The starting design is a nanobody that lies along a helix of its target, a glyoxalase-like domain-containing protein, and holds it with framework residues as well as all three CDR loops. The structures and binding effects described here all come from computation, not measurement.

Target: MTSRWVGVTIDCVDVKRVATFWSALLDRPQGPSEPGWVYLGHPGELLPRLVFQPVTEPKQGKVRLHLDIAVDNIDQGVTQVIALGGRHTGERHDYDQGAVVVMADPEGHEFCWSSTTDSPDTPRSWHYRALLKGWLG

Starting nanobody: EVQLVESGGGLVQPGGSLTLSCAASGSTFTINAMAWYRQAPGKKRELVAGINIDGETNYMDSVKGRFTISRDNAKNSVYLQMNSLRAEDTAVYYCAAIRIDGGRATFYWGQGTLVTVSS

Folding the sequences together gives this model.
């Protein structure tokens, strides 16, 4: 018996608006979906799909699970998020090897926007160091 | 060719006010957002405030309540009202215009306007 991570579901009041944001931000097209839902990606892809599920209640409180997204230039990435209808939460953490900024999508779902400034390490190894310092927890 | 021209910079005392203006000319496309960045000596350029085409705004924490960004979509112009200025607000301020095309952001930058807050 094996398990596979196949998707992340995001609850949305306005599915089209939130899905359009993530599709444009990640340059990831819509795949097969159900009426009223939007799916980014296809079932056979290596990356998990993003699934946008309609709900009636707005978001309350901070997300308890969030995406971590690497970007080449944090401030230009923040401006792209703003252009797409998201926002900067104001939370920023600078480290010797890079920075992490907490962003939000159009319905306030927080995510981490990160880059390395000067490191030969991959973004993944930098995130492990931030976890050891307790930043992501 | 898109050109961005900033104005309104200068020398001001702490607690004072300035209004920065920026006009984008030569654009044949929709400008999805406009923003103000700043760069103090020895520091990285940082986002100060942004505004999208729908009028939604975002501010860095240190300027919230003191700075107000606004936009005139018909003129492709953006403004930054800066109140209660502090010495740490001293920087070159850059206007940016952002086009989203196929999920990609293209940035257009002005030459910058200097703001000095000094007694």
């Amino acid at each position: 018996m094996t398990s596979r991570w196949v998707g992340v579901t995001i609850d949305c009041v306005d599915v089209k608006r939130v899905a359009t944001f993530w599709s444009a931000l990640l340059d990831r097209p819509q795949g097969p979906s159900e009426p009223g839902w939007v799916y980014l990606g296809h079932p056979g892809e290596l990356l998990p799909r993003l699934v946008f599920q309609p709900v009636t209640e707005p978001k309350q409180g901070k997300v308890r699970l969030h995406l971590d997204i690497a970007v080449d230039n944090i401030d230009q990435g923040v401006t792209q998020v703003i252009a797409l209808g998201g926002r900067h939460t104001g939370e920023r953490h600078d480290y010797d090897q890079g920075a992490v900024v907490v962003m939000a999508d159009p319905e306030g779902h927080e995510f981490c926007w990160s880059s390395t400034t000067d490191s030969p390490d991959t973004p993944r190894s930098w995130h492990y160091r931030a976890l050891l310092k307790g930043w992501l927890g | 060719e898109v050109q961005l021209v900033e104005s309104g910079g200068g020398l001001v005392q702490p607690g004072g006010s300035l209004t920065l203006s920026c006009a984008a000319s030569g654009s044949t496309f929709t400008i999805n957002a406009m923003a103000w960045y700043r760069q103090a000596p020895g520091k990285k350029r940082e986002l100060v405030a942004g505004i999208n085409i729908d009028g939604e705004t975002n501010y860095m924490d240190s300027v919230k309540g003191r700075f107000t960004i606004s936009r005139d979509n018909a003129k492709n112009s953006v403004y930054l009202q800066m109140n209660s200025l502090r010495a740490e607000d001293t920087a070159v301020y850059y206007c940016a215009a952002i086009r989203i095309d196929g999920g990609r952001a293209t940035f257009y930058w002005g030459q910058g306007t200097l703001v000095t807050v000094s007694s």

Numbering runs sequentially along each chain, not by an antibody scheme. The helix presents target residues D75, Q76, V78, T79, Q80, I82, A83 and L84, and leads into a loop carrying R87, H88 and G90. From the binder's framework, Y37 hydrogen-bonds to target T79 and the backbone of D75, L47 rests on target V78, and W109 meets target Q76. The binder's CDR3 lines the helix with I98, I100, A105 and F107, while its A33 in CDR1 touches target A83. In CDR2, N52 and N58 hydrogen-bond to the target backbone at I82 and H88 respectively, and E56 forms a salt bridge with target R17. Every mutation below is in the binder.

Mutating N to F at position 52 greatly reduces predicted binding relative to the start. The asparagine offers a hydrogen bond to the backbone of target I82, near the end of the helix. Phenylalanine cannot supply that bond and needs much more room. Either could matter, but the variant has no reliable modelled placement to inspect.

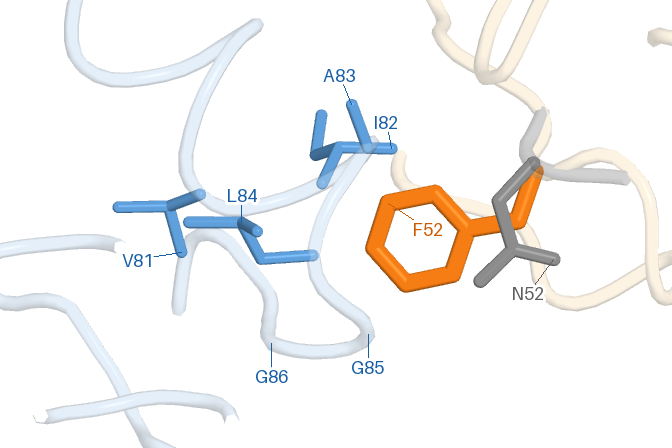
N to F at position 52, overlaid on the earlier pose, with the old side chain gray, the new one orange and target residues V81 to G86 blue. Here and below, any dashes link polar atoms that lie close in one sampled model; the description keeps to bonds found in a majority of the models.

With N to A at position 58, predicted binding is also sharply reduced. Binder N58 lies against target I82, R87 and H88 and bonds to the H88 backbone. The alanine variant cannot be docked with confidence, so it is only an inference that this site misses its polar group.

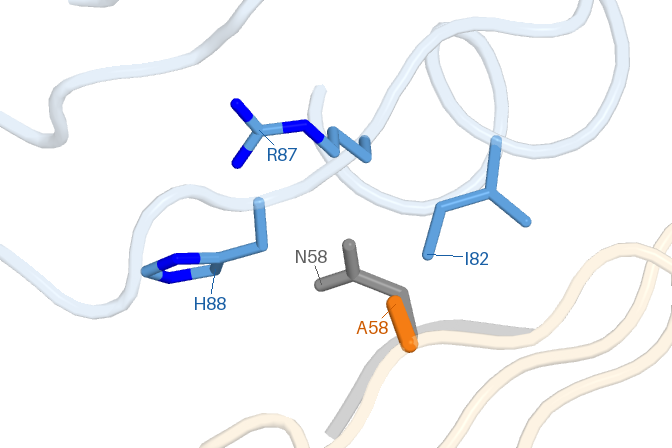
N to A at position 58, beside target I82, R87 and H88.

Changing N to V at position 32, in CDR1, brings a large reduction in predicted binding. The asparagine only grazes target A83, and the variant finds no convincing pose, so contacts do not explain the loss. A β-branched residue may distort the loop.

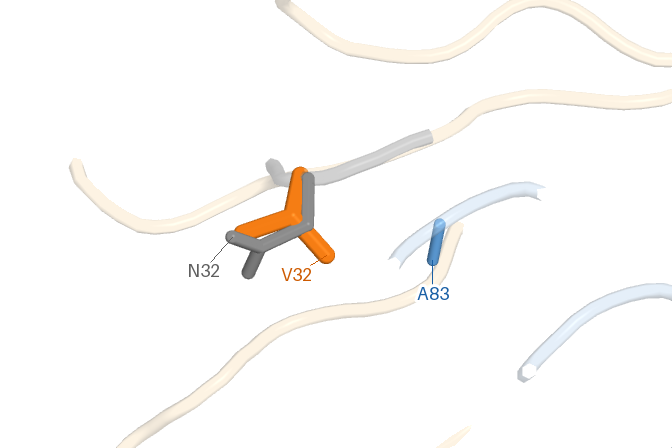
N to V at position 32, overlaid on the earlier pose near target A83.

The mutation N to S at position 58 improves predicted binding, and this variant becomes the running best. Serine stays against target H88 but gives up the contacts with I82 and R87 and the backbone hydrogen bond. Elsewhere, binder N32 settles onto target A83 and binder Y37 onto target Q76, while the salt bridge to target R17 is lost. That exchange is not an obvious gain. Given how alanine fares, I would guess that the site suits a side chain that is small but still polar.

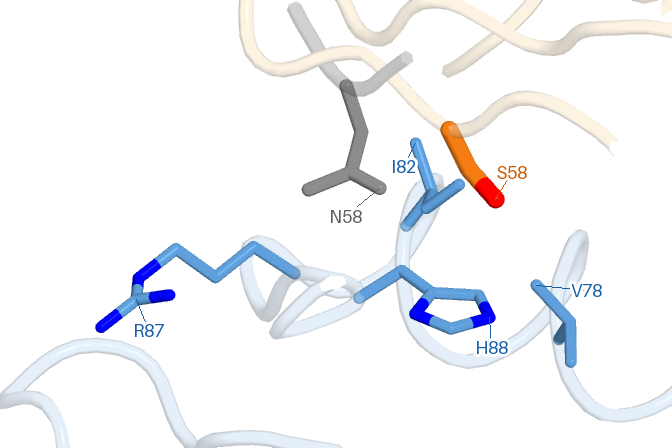
N to S at position 58, with target V78, I82, R87 and H88.

On that background, I to E at position 98 strongly reduces predicted binding. The isoleucine in CDR3 covers target T79 and A83. Glutamate reaches both, and Q80 too, but the nanobody shifts and its L47 loses a backbone hydrogen bond to target D75. The likely cost is a carboxylate pressed against an uncharged stretch of helix, with no positive partner.

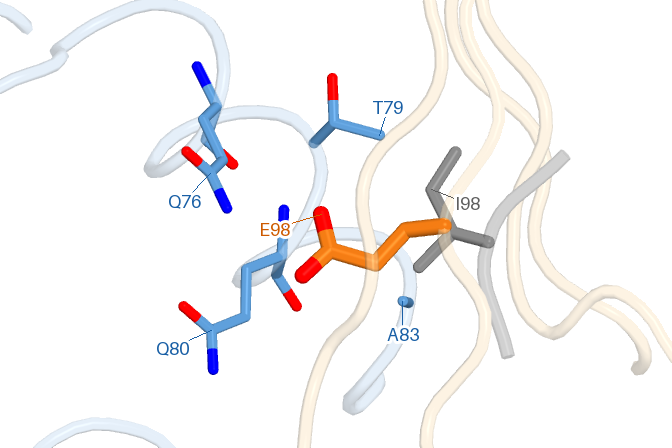
I to E at position 98, facing target Q76, T79, Q80 and A83.

Predicted binding improves with F to H at position 107, which joins S58 in the running best. Phenylalanine contacts target Q76 and T79, whereas histidine keeps only Q76. The pose moves and the framework engages differently: binder R45 forms a salt bridge with target D75, binder E46 meets target R92, and binder Y37 bonds to the backbone of target T79, although the L47 backbone bond to the target is lost. A smaller, more polar ring may suit the neighbouring glutamine and allow this new seating.

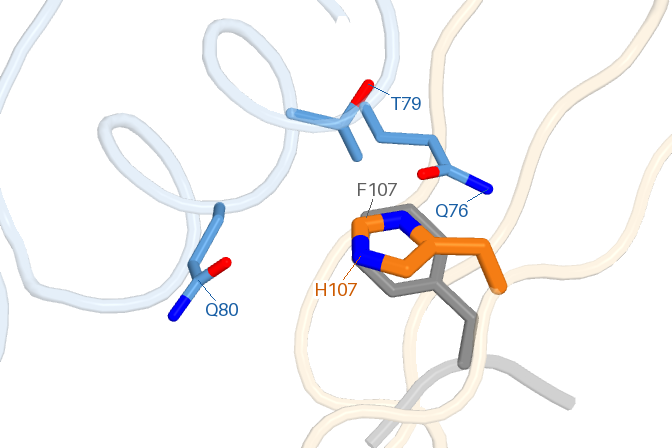
F to H at position 107, alongside target Q76, T79 and Q80.

Going on from H to E at position 107 leaves predicted binding essentially unchanged, so histidine stays. Glutamate lets go of target Q76 and just brushes T79. Binder A35, I100 and A105 gain contacts along the helix, and binder E46 moves away from both target R92 and the like-charged D94. Binder Y37 also loses its bond to the backbone of target D75. These changes seem to cancel.

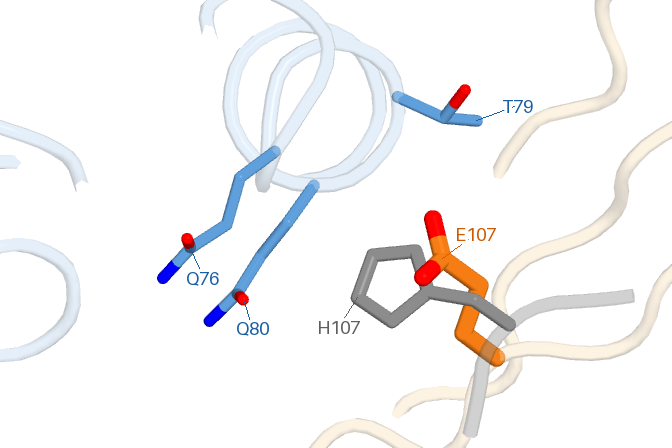
H to E at position 107, alongside target Q76, T79 and Q80.

A variant with N to M at position 52 shows greatly reduced predicted binding. In the running best, the asparagine sits against target I82; with methionine, no dependable complex emerges. Since a flexible chain fares as badly as the phenylalanine ring, the site probably dislikes large hydrophobic residues of either shape.

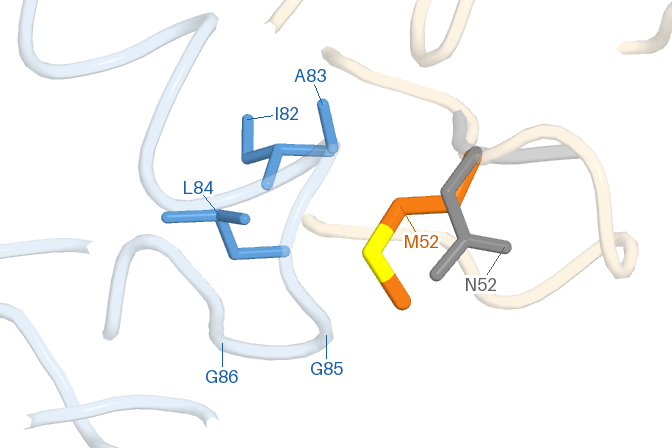
N to M at position 52, overlaid on the earlier pose by target I82 to G86.

Mutating E to W at position 56 reduces predicted binding severely. The salt bridge to target R17 gives way to a contact between the indole and target R87. The nanobody shifts, gaining some packing on the helix but losing the salt bridge from its R45 to target D75 and the bond from its Y37 to the backbone of target T79. The new packing apparently cannot repay those polar interactions.

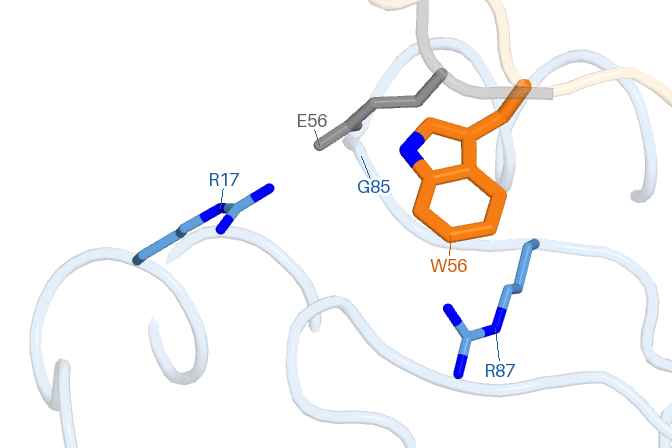
E to W at position 56, with target R17, G85 and R87.

For N to H at position 52, predicted binding is reduced. Histidine keeps the contact with target I82, adds one with A83 and hydrogen-bonds to the A83 backbone, but binder E56 loses its salt bridge to target R17. Polarity may explain why the penalty is milder than for phenylalanine or methionine, while the ring's bulk may still disturb CDR2.

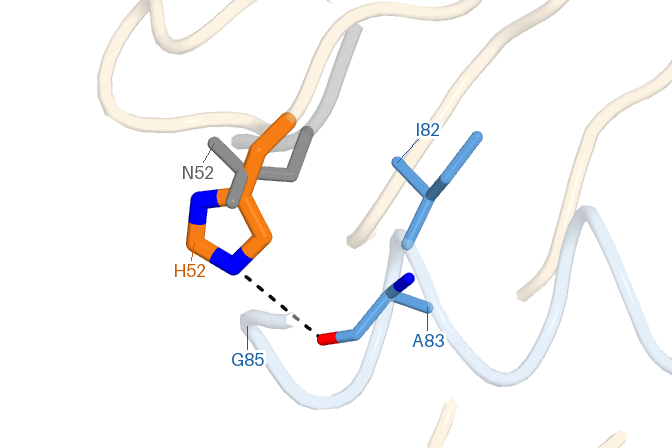
N to H at position 52, near target I82, A83 and G85.

A large reduction in predicted binding follows A to I at position 33. The alanine lies directly against target I82 and A83, and the variant cannot be placed with any certainty. Most likely a methyl group already fills the space, and isoleucine holds CDR1 off the helix.

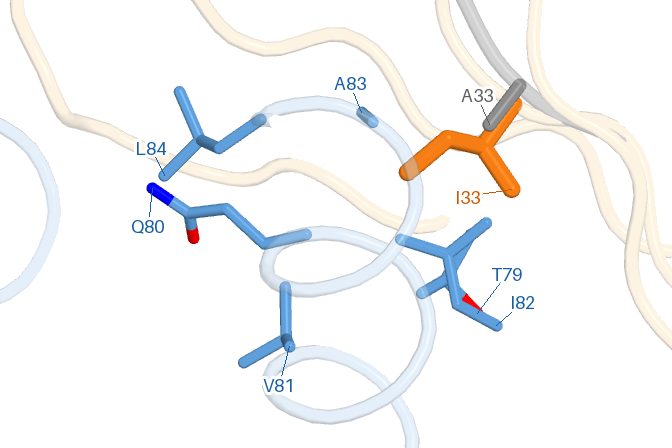
A to I at position 33, overlaid on the earlier pose against target T79 to L84.

Changing I to P at position 51 likewise leaves predicted binding much reduced. The isoleucine makes only glancing contact with target I82, yet the variant has no trustworthy pose. I suspect damage within the binder, since proline removes a backbone NH and constrains the strand leading into CDR2.

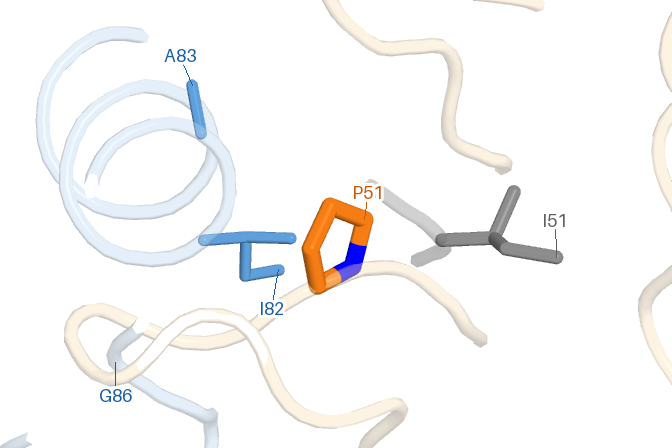
I to P at position 51, overlaid on the earlier pose near target I82, A83 and G86.

With I to A at position 98, predicted binding is improved, and the running best now carries A98 alongside S58 and H107. Isoleucine spans target T79, Q80 and A83 in this background, while alanine touches only T79. In return, binder N32 and I100 close onto target A83, and binder A105 onto target Q80. Shortening this side chain, without adding a charge, appears to let its neighbours approach the helix.

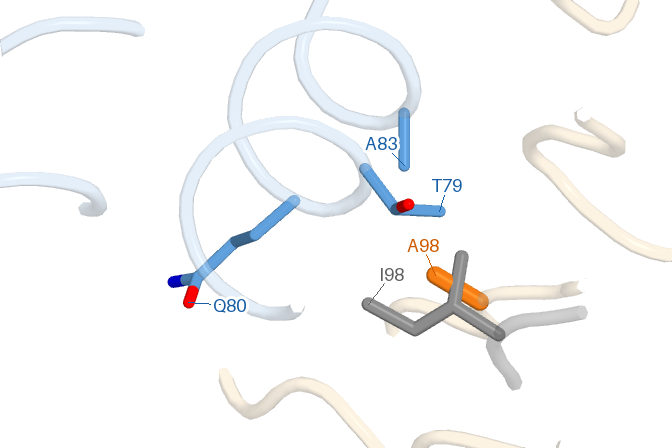
I to A at position 98, facing target T79, Q80 and A83.

Trimming further, A to G at position 98, reduces predicted binding. Glycine scarcely reaches target T79 and A83. The backbone of binder A105 gains a hydrogen bond to target Q80, but the salt bridge to target D75 goes, as do contacts made by binder N52 and H107. The alanine methyl may provide both useful packing and a stiffer base for CDR3.

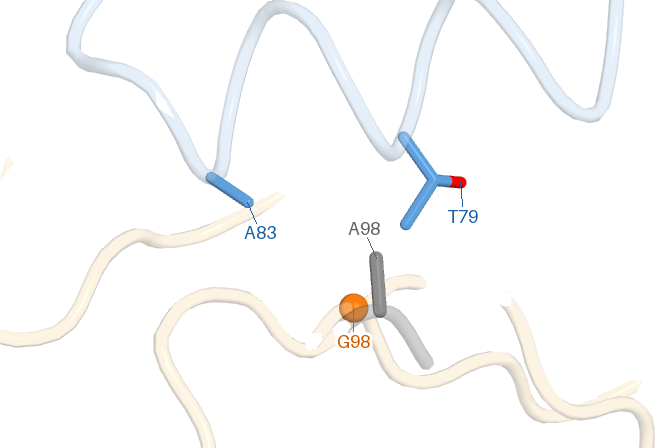
A to G at position 98, facing target T79 and A83.

Predicted binding is about the same after N to S at position 52, and asparagine is retained. Serine draws back to the edge of target I82, binder L47 also loses its contact there, and the salt bridge to target R17 opens. The contacts do not explain why this costs so little, but the result fits a site that accepts compact polar residues. It also suggests that the R17 bridge can be spared.

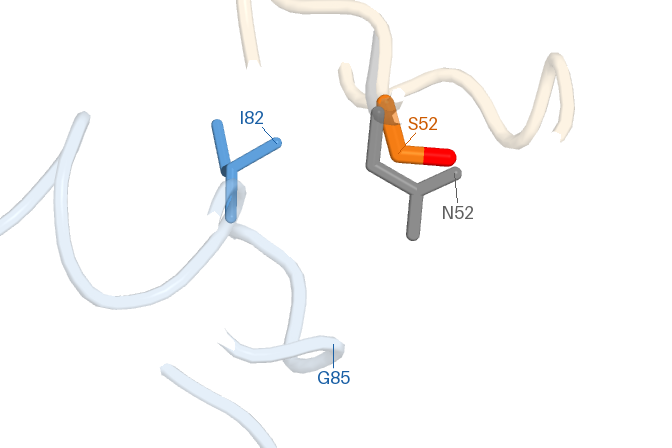
N to S at position 52, near target I82 and G85.

The mutation G to A at position 50 reduces predicted binding. Glycine hardly meets target I82, whereas the new methyl rests on it, and binder L47 and N52 both lose their hold on that residue. Glycine probably leaves a hollow that lets the target's isoleucine sit between them.

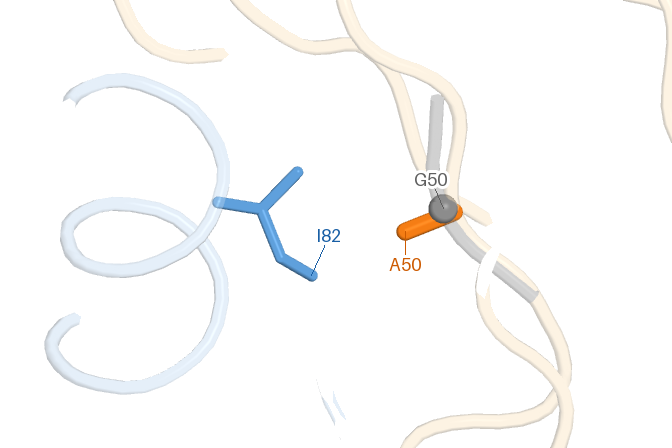
G to A at position 50, next to target I82.

Mutating A to K at position 96 also gives reduced predicted binding. Alanine is barely within reach of target T79; lysine lies against it and hydrogen-bonds to both T79 and the backbone of D75. Meanwhile binder Y37 loses its bond to the backbone of target T79, and binder A98 loses its contact with that residue. The lysine seems to compete for a site that is already served, and may pay for partly burying its charge.

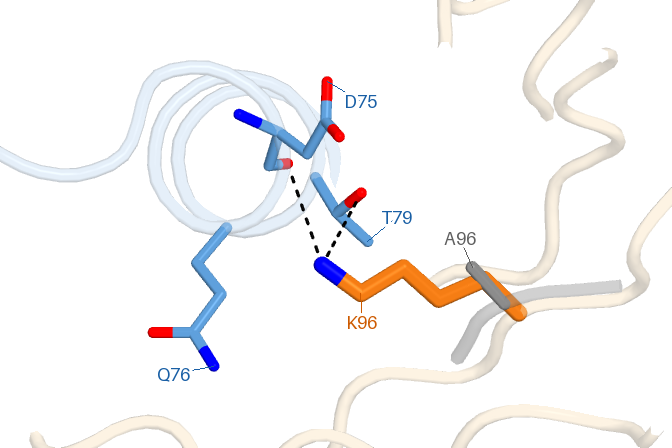
A to K at position 96, with target D75, Q76 and T79.

The best design overall combines N to S at position 58, I to A at position 98 and F to H at position 107. Its predicted binding is greatly improved over the start, and its interface is modelled with confidence.

Final nanobody: EVQLVESGGGLVQPGGSLTLSCAASGSTFTINAMAWYRQAPGKKRELVAGINIDGETSYMDSVKGRFTISRDNAKNSVYLQMNSLRAEDTAVYYCAAARIDGGRATHYWGQGTLVTVSS

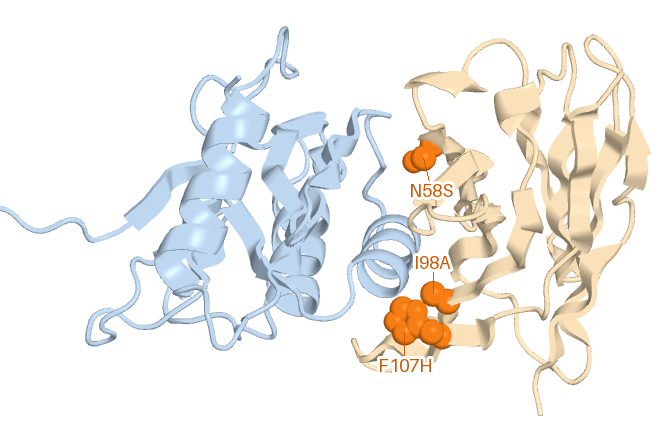
The whole final complex, with the target pale blue, the binder pale orange and the side chains that differ from the start as orange spheres.

What the predictions favor against this target is a close fit to the helix from D75 to L84, supported by the nanobody framework. In the final model, binder Y37 hydrogen-bonds to target D75 and T79, binder R45 pairs with target D75, and binder L47 covers target V78, I82 and H88. Binder S58, D61 and K64 bond to the backbone of the target loop from H88 to G90. Binder I100 covers target A83 and L84, and binder E56 pairs with target R17. The framework's role is read from contacts alone, since no variant tests it.

Where the binder faces the helix most closely, the predictions favor small side chains: alanine at 33, 96 and 98, and glycine at 50. They favor compact polar residues in CDR2, with asparagine or serine at 52 and serine at 58, and a polar residue at 107, where histidine and glutamate do about equally well. Binder N32 and I51 are best kept, possibly for the shape of their loops. The changes to avoid are added bulk at 33, 50, 52 or 56, lysine at 96, glutamate at 98, and trimming as far as alanine at 58 or glycine at 98. On this surface, a side chain that gains contacts of its own often costs its neighbours theirs, and predicted binding falls.